The starting design is a 94-residue minibinder that lays its first helix along a helix of its target, an FHA domain-containing protein from Trebouxiophyceae.

Starting design: SIPELIKRFVALQLALTEMGEDIVQSLLGALREGRENPDKYARKIAKGLRELGVEIIELTPKNKDEIRYEFKLRYKGANYIARLTTYGSYIRRV

Target: MEQENEPARANEVERGQQPQEEKPKGPDTIRLEAIAGPCTGSSYSKPGLQQLTVGRTRVSKLHIKDPSVSERHARISWNGEAWEVEDLGSSNGTLVNGSKLEGGGPAVTLKDGDVIQFGEESQLRVEITPVPNESVTVEEFLEAECHRLVQRLRGRAEQLANKLGADWAAEKAAMLACA

Here is the predicted structure of the unmutated complex.
Amino acid sequence: MEQENEPARANEVERGQQPQEEKPKGPDTIRLEAIAGPCTGSSYSKPGLQQLTVGRTRVSKLHIKDPSVSERHARISWNGEAWEVEDLGSSNGTLVNGSKLEGGGPAVTLKDGDVIQFGEESQLRVEITPVPNESVTVEEFLEAECHRLVQRLRGRAEQLANKLGADWAAEKAAMLACA
Amino acid sequence: SIPELIKRFVALQLALTEMGEDIVQSLLGALREGRENPDKYARKIAKGLRELGVEIIELTPKNKDEIRYEFKLRYKGANYIARLTTYGSYIRRV
Repeated sequence: MEQENEPARANEVERGQQPQEEKPKGPDTIRLEAIAGPCTGSSYSKPGLQQLTVGRTRVSKLHIKDPSVSERHARISWNGEAWEVEDLGSSNGTLVNGSKLEGGGPAVTLKDGDVIQFGEESQLRVEITPVPNESVTVEEFLEAECHRLVQRLRGRAEQLANKLGADWAAEKAAMLACA
Repeated sequence: SIPELIKRFVALQLALTEMGEDIVQSLLGALREGRENPDKYARKIAKGLRELGVEIIELTPKNKDEIRYEFKLRYKGANYIARLTTYGSYIRRV
């Protein structure tokens, strides 16, 4: 009756964007880097895709040249909120941060910095850069990205220092055994 | 000498981390100053973004309403629009 009353229209304006636009925006960006195994140093990124098959042959989107990786080993998928990984019944298994997934079992959520092992040796570090569902300030975006980049660099430095230390200890032990 | 190399490598990685933090803090400063003087600082902001590995596809001055500059960016496979306005800044995926 009264169309002069703005509070009702203000409430409708506050709710003007109804859930019919519930299509998620595109996924967070994801990149994988092989940090152990025969493909160490390789980088894997397929921007624009929300589902990435993992296997040892080139029919997979993430092609890991490692004989211990199954042809159809795993699937990395965006579920609308997060990236997740699912083992597809692989012969040698999939681990996330050392914990083995059940083959054909439920997918496991991935976080930035997680390490996935496919098969016996191939370990890949996950890099996820969030893409906000709504606008954020440029300052917030940059500070969050800075924090992620810092943590990635520190993690890589720690990993390399540990590896070099272990290699040196093994070489020293081998030299002493030959004496 | 291998333990010394490990220490030098860790120190280098930590120094690179600190340099990255300094670049971001300088960019945040330029963004704050750019809200008040956008023409003066637009090039500095663009340079800092490139140093962080952000590809600038297009930088467009705007003189309409509250928007002063619009950046079309690509970063790690995603495209973004960022805008510098009189009331602040924002970025979103496109």

None of these binders has been made or tested; all structures and outcomes are computed.

The binder's first helix runs from target Trp168 at one end to Val138 at the other. Its fourth strand pairs with the target backbone at Val136, while binder Tyr75 and Lys76 meet target Glu145. Each trial mutates the template, the best binder so far.

## Trial 1: Ala82→Leu

Ala82, on the binder's third strand, only grazes target Val138. What does Ala82→Leu do?

The mutation is predicted to be neutral and is not kept. Leucine rests against Val138, but binder Arg35 and Ser89 lose their polar links to target Glu139, which may offset the added packing.

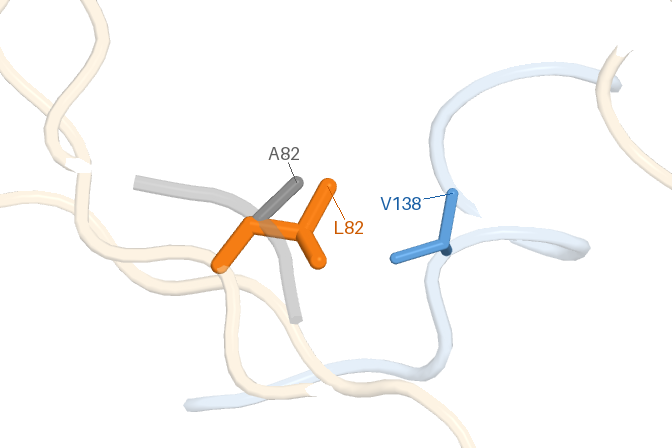
Ala82→Leu, with the old side chain in gray, the new one in orange and target Val138 in blue. Each close-up shows one of several predicted models, with close polar atoms joined by dashes; a bond that most other predictions lack is treated as absent in the text.

## Trial 2: Ile91→Asn

Ile91, on the fourth strand, shares a backbone hydrogen bond with target Val136 and contacts Val136, Val138 and Phe141. How does Ile91→Asn fare?

It ranks lower, and the binder cannot be placed reliably. A polar amide probably suits this hydrophobic patch poorly.

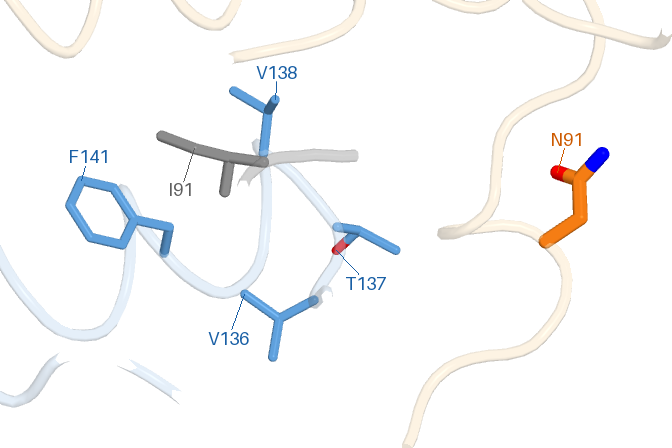
Ile91→Asn, laid onto the template's pose, with target Val136, Val138 and Phe141.

## Trial 3: Ile91→Val

Ile91→Val shortens the same side chain by one carbon where it meets target Val138 and Phe141. What follows?

The result is a predicted loss, with the binding arrangement uncertain. This template may depend on isoleucine's extra reach, though there are no dependable contacts to confirm that.

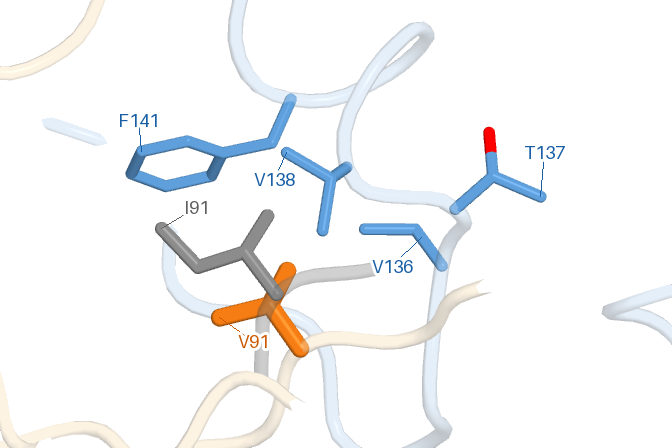
Ile91→Val beside target Val136, Val138 and Phe141.

## Trial 4: Ser89→Tyr

Ser89, also on the fourth strand, lies against target Val138 and hydrogen-bonds to its backbone and to Glu139. What is the effect of Ser89→Tyr?

It is predicted to be damaging, and no clear docking position emerges. An aromatic ring may be too bulky so near the target backbone.

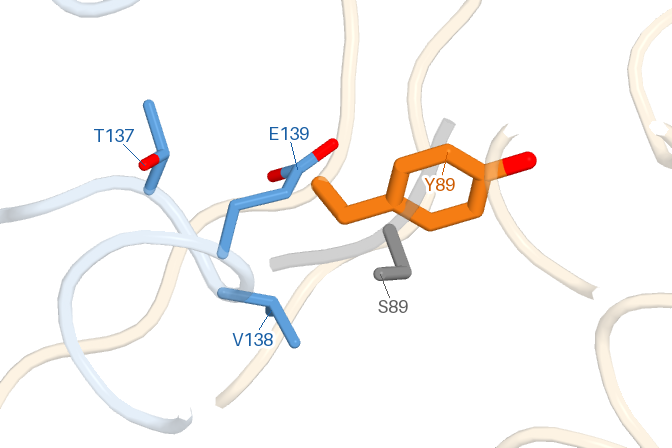
Ser89→Tyr with target Thr137, Val138 and Glu139.

## Trial 5: Val24→Asp

Val24, in the first helix, touches target Cys146. How does Val24→Asp compare with the template?

This variant is predicted to bind more weakly, and its placement is doubtful. The likely cost is putting a carboxylate into a nonpolar contact between helices, where it would have to shed water.

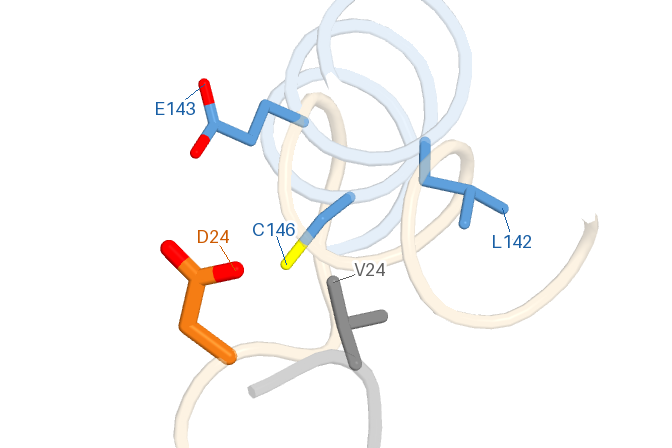
Val24→Asp, laid onto the template's pose, near target Leu142, Glu143 and Cys146.

## Trial 6: Ser89→Ala

Ser89→Ala removes the hydroxyl from the serine that bonds to target Glu139 and the Val138 backbone. Where does it rank?

It ranks higher and becomes the template. Alanine stays against Val138, and their backbones share a hydrogen bond. A small side chain plausibly lets the strand settle close to the target, as tyrosine might not.

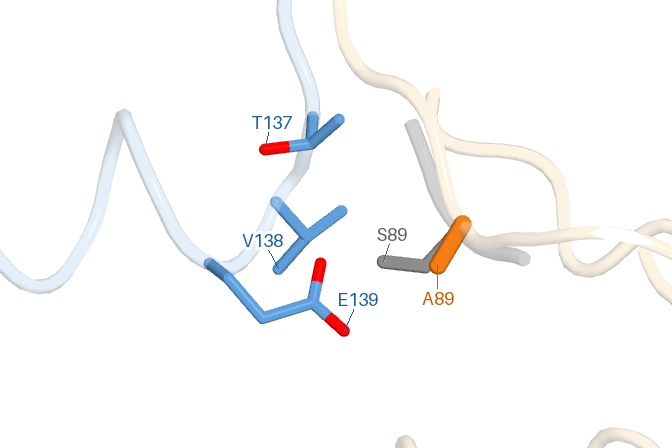
Ser89→Ala with target Thr137, Val138 and Glu139.

## Trial 7: Glu66→Trp

Glu66 sits in a binder loop and has no lasting contact with the target. What comes of Glu66→Trp?

The mutation is predicted to be deleterious and leaves the modelled complex uncertain. The contacts do not explain why.

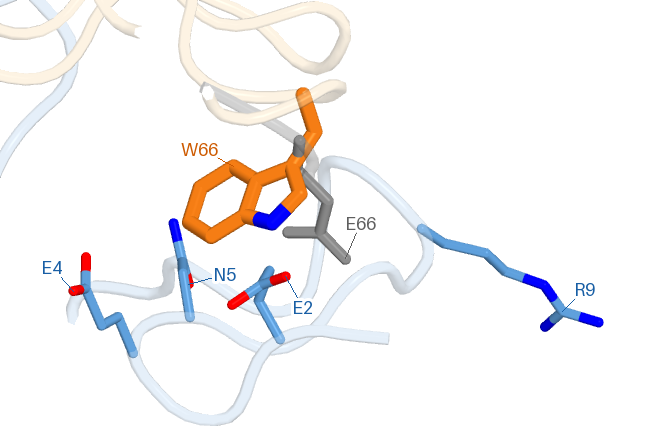
Glu66→Trp with target Glu2, Glu4, Asn5 and Arg9.

## Trial 8: Ala82→Met

Ala82 still only brushes target Val138. What does Ala82→Met bring?

It brings a predicted gain and is carried forward. Methionine packs against Val138, and binder Arg93 adds a backbone hydrogen bond with target Pro132. Leucine also reaches Val138, so methionine's flexible, unbranched chain may fit more easily, although the two are tried on different templates.

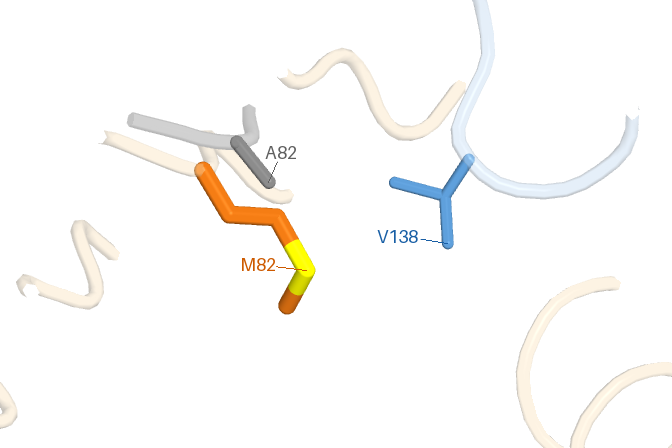
Ala82→Met beside target Val138.

## Trial 9: Gly20→Ile

Gly20, in the first helix, makes only glancing contact with target Leu149. How does Gly20→Ile fare?

The variant ranks far higher and is the new template. Isoleucine now sits against Leu149. It probably fills a hydrophobic gap between the helices, and replacing a flexible glycine may also steady the binder's helix.

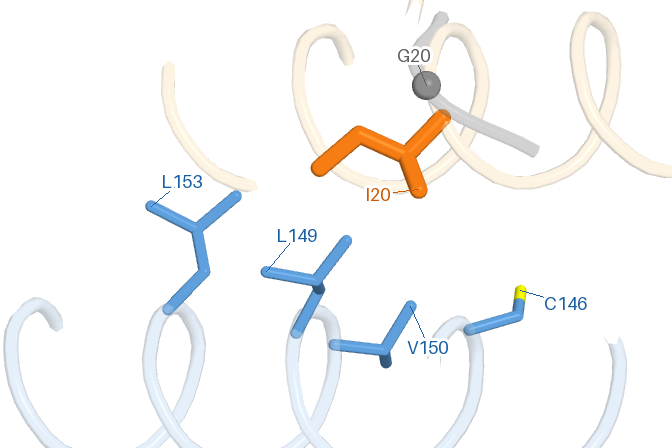
Gly20→Ile among target Cys146, Leu149, Val150 and Leu153.

## Trial 10: Ala78→Gly

Ala78, on the third strand, rests on target Val131. What happens with Ala78→Gly?

A large predicted loss follows. Glycine gives up Val131 and merely skims target Thr29, while binder Leu28 loses touch with target Glu143. The methyl group seems to supply useful packing, and glycine may loosen the strand as well.

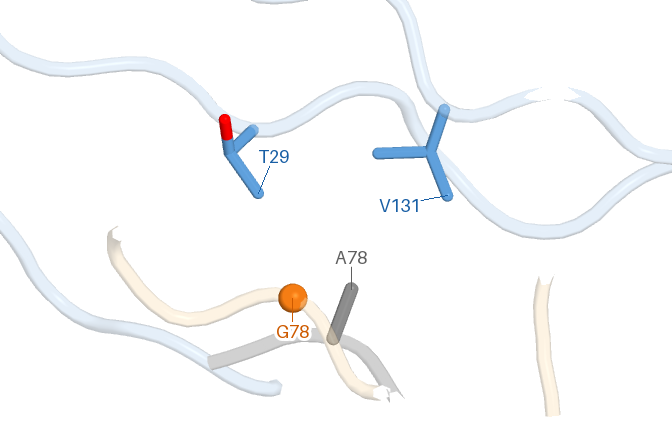
Ala78→Gly with target Thr29 and Val131.

## Trial 11: Thr17→Ile and Tyr87→Lys

Thr17, in the first helix, contacts target Val150, while binder loop residue Tyr87 has no consistent target partner. What do Thr17→Ile and Tyr87→Lys do together?

The pair is predicted to be advantageous, and both enter the template. Ile17 spans target Val150, Leu153 and Arg154, whereas Lys87 remains unengaged. Broader nonpolar packing at position 17 is a plausible reason, but neither mutation is tried alone, so the credit cannot be assigned.

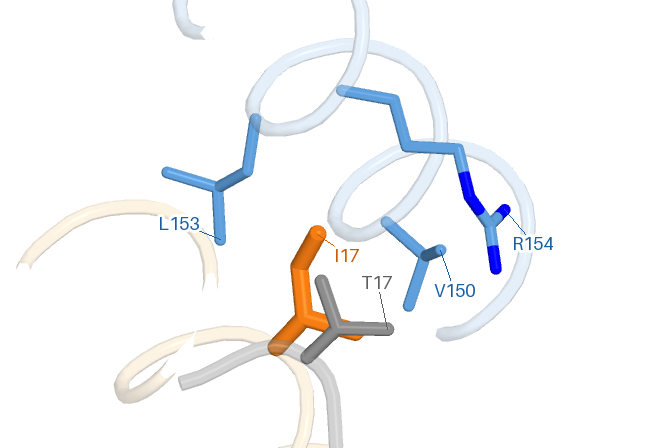
Thr17→Ile with target Val150, Leu153 and Arg154.

## Trial 12: Leu49→Phe and Lys76→Arg

Leu49, in the second helix, just reaches target Leu142. Binder loop residue Lys76 forms a salt bridge with target Glu145, touches Thr29 and lies near the like charge of Arg152. How do Leu49→Phe and Lys76→Arg fare?

Together they rank far lower. Phe49 only grazes target Val138 and Leu142. Arg76 hydrogen-bonds to target Thr129, but loses the salt bridge and lies against positively charged Arg148. Binder Ala78 also parts from target Val131. Poorer charge pairing may contribute, though the phenylalanine could share the blame.

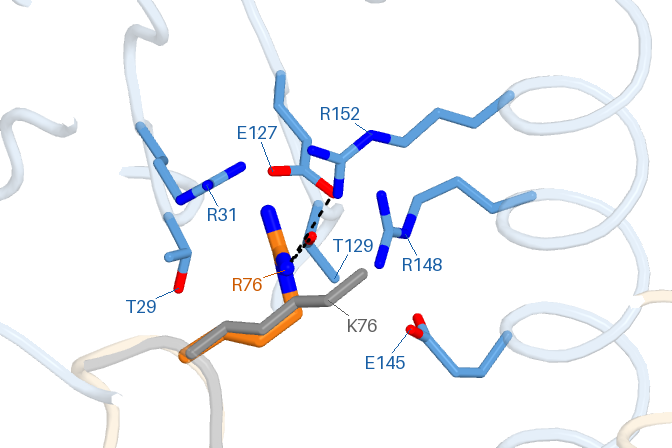
Lys76→Arg, with the old binder laid onto the new pose, near target Thr29, Thr129, Glu145 and Arg148.

## Trial 13: Ile91→Gln

In the current template, Ile91 bonds to the backbone of target Val136 and nestles against Val138 and Phe141. What does Ile91→Gln do?

It is predicted to be strongly deleterious. Glutamine retains Val138 but loses Phe141 and the backbone bond. Binder Tyr80 also leaves Phe141, and binder Arg93 loses its bond to target Pro132. As with asparagine, an amide appears ill suited here, and it may unsettle the strand pairing.

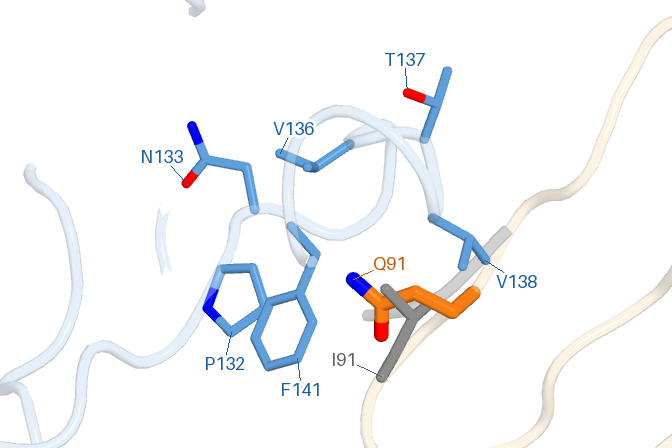
Ile91→Gln with target Pro132, Val136, Val138 and Phe141.

## Trial 14: Gln13→Met and Tyr80→Ala

Gln13, in the first helix, meets target Arg156 and Ala157. Tyr80, on the binder's third strand, covers target Val131 and Phe141. What results from Gln13→Met with Tyr80→Ala?

The variant is predicted to bind much more weakly. Met13 keeps only Ala157, and Ala80 has no stable target contact. Binder Arg93 also loses hydrogen bonds to target Gly26 and Asn133. Removing the aromatic ring may leave a hollow, even though binder Tyr75 now reaches Phe141, but the two mutations' effects cannot be separated.

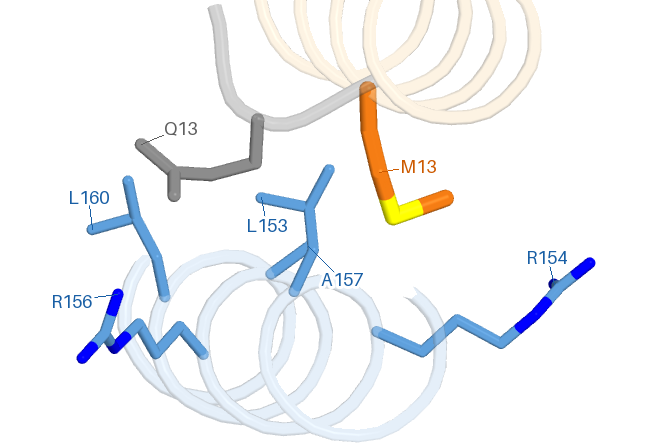
Gln13→Met near target Leu153, Arg156, Ala157 and Leu160.

## Trial 15: Ile91→Val

Ile91 still holds target Val138, Phe141 and the Val136 backbone. What does Ile91→Val do on the present template?

This time it is predicted to be tolerated, ranking about level, and the template keeps isoleucine. Valine preserves all of those contacts. The mutations adopted since trial 3 may support the interface enough to accommodate a shorter hydrophobic side chain.

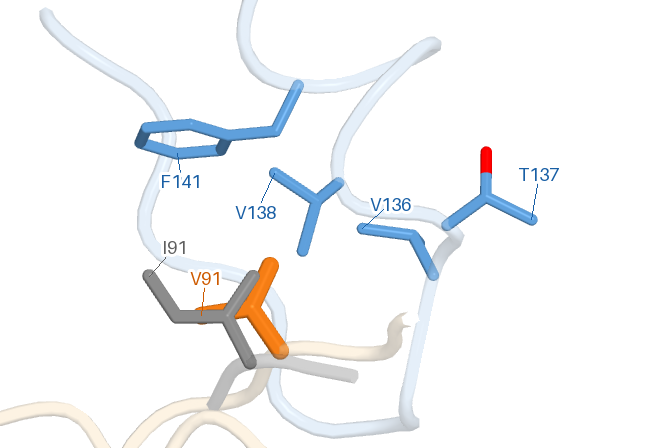
Ile91→Val with target Val136, Val138 and Phe141.

## Trial 16: Phe9→Met and Arg92→Lys

Phe9, in the first helix, lightly touches target Leu160, and Arg92, on the binder's fourth strand, lies against target Ser135. Where do Phe9→Met and Arg92→Lys leave the design?

Its rank is essentially unchanged, and neither is kept. Met9 contacts Leu160 more fully, while Lys92 only skims the target loop from Pro132 to Ser135. The effects may cancel, or both may be small.

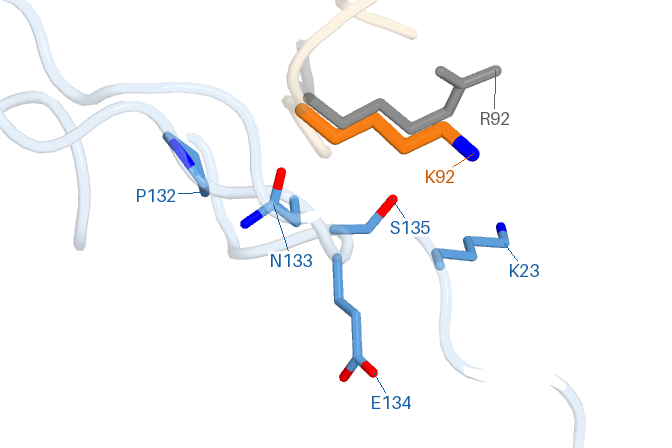
Arg92→Lys beside target Pro132, Asn133, Glu134 and Ser135.

## Trial 17: Lys76→Glu

Lys76 touches target Thr29 and sits near both an opposite charge, its salt-bridge partner Glu145, and a like one, Arg152. What does the charge reversal Lys76→Glu do?

It is predicted to be severely damaging. Glu76 finds a salt bridge with target Arg148 but lies near negatively charged Glu145. As in trial 12, binder Ala78 loses target Val131 and binder Arg93 loses target Asn133. This shared pattern suggests that lysine's pairing with Glu145 helps position the neighbouring strands.

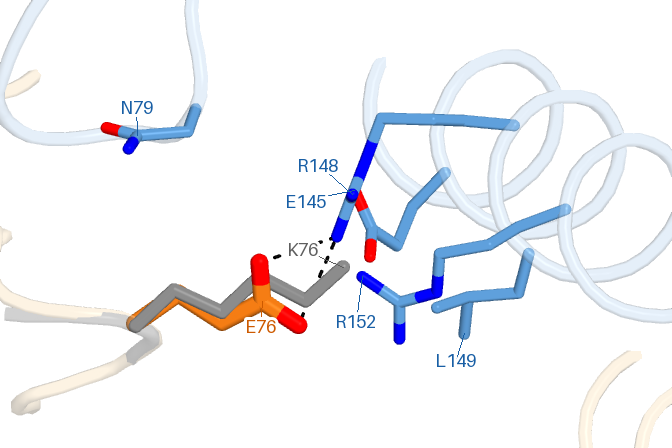
Lys76→Glu, with the old binder laid onto the new pose, near target Glu145, Arg148 and Arg152.

## Trial 18: Pro3→Arg

Pro3, at the start of the first helix, leans on target Trp168. What is the effect of Pro3→Arg?

It is predicted to be neutral, so proline stays. Arginine lies against target Leu164 instead, apparently trading one peripheral contact for another of similar worth.

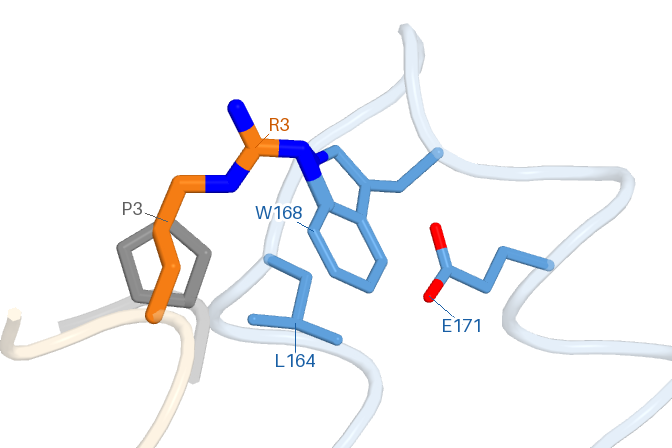
Pro3→Arg with target Leu164, Trp168 and Glu171.

## The final design

The best design is the template from trial 11, carrying Thr17→Ile, Gly20→Ile, Ala82→Met, Tyr87→Lys and Ser89→Ala. It ranks far higher than the starting design, and its interface is predicted with confidence.

Final design: SIPELIKRFVALQLALIEMIEDIVQSLLGALREGRENPDKYARKIAKGLRELGVEIIELTPKNKDEIRYEFKLRYKGANYIMRLTTKGAYIRRV

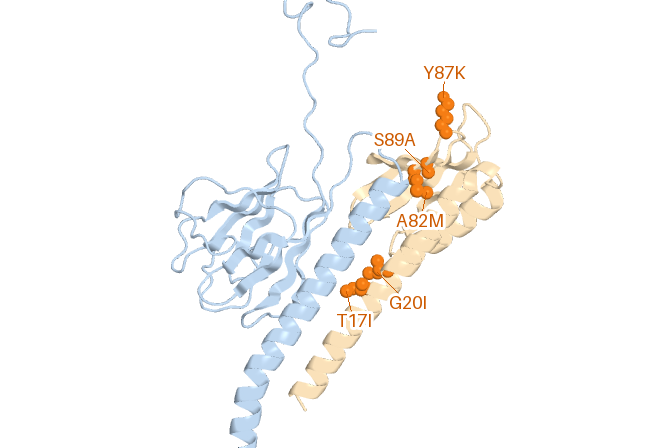
The final complex, with the target in pale blue, the binder in pale orange and the side chains that differ from the start as orange spheres.

## What this target wants

Along the binder's first helix, the predictions favor hydrophobic side chains facing target Cys146, Leu149, Val150 and Leu153. Isoleucine at binder position 20 has the clearest support, flanked by valine at 24 and isoleucine at 17, the latter tried only in a pair. Positions 3 and 9 appear more permissive.

In the binder's sheet, they favor nonpolar cover for target Val131, Val138 and Phe141: alanine at 78, methionine at 82, a small alanine at 89, isoleucine at 91 and probably the tyrosine ring at 80. Valine serves at 91 only on the later template. Backbone hydrogen bonds from binder positions 89, 91 and 93 align the fourth strand with the target, and lysine at 76 is the favored partner for target Glu145.

The predictions argue against amides at binder position 91, a bulky ring at 89, glycine at 78, negative charge at 24 or 76, and, for reasons that remain unclear, tryptophan at 66.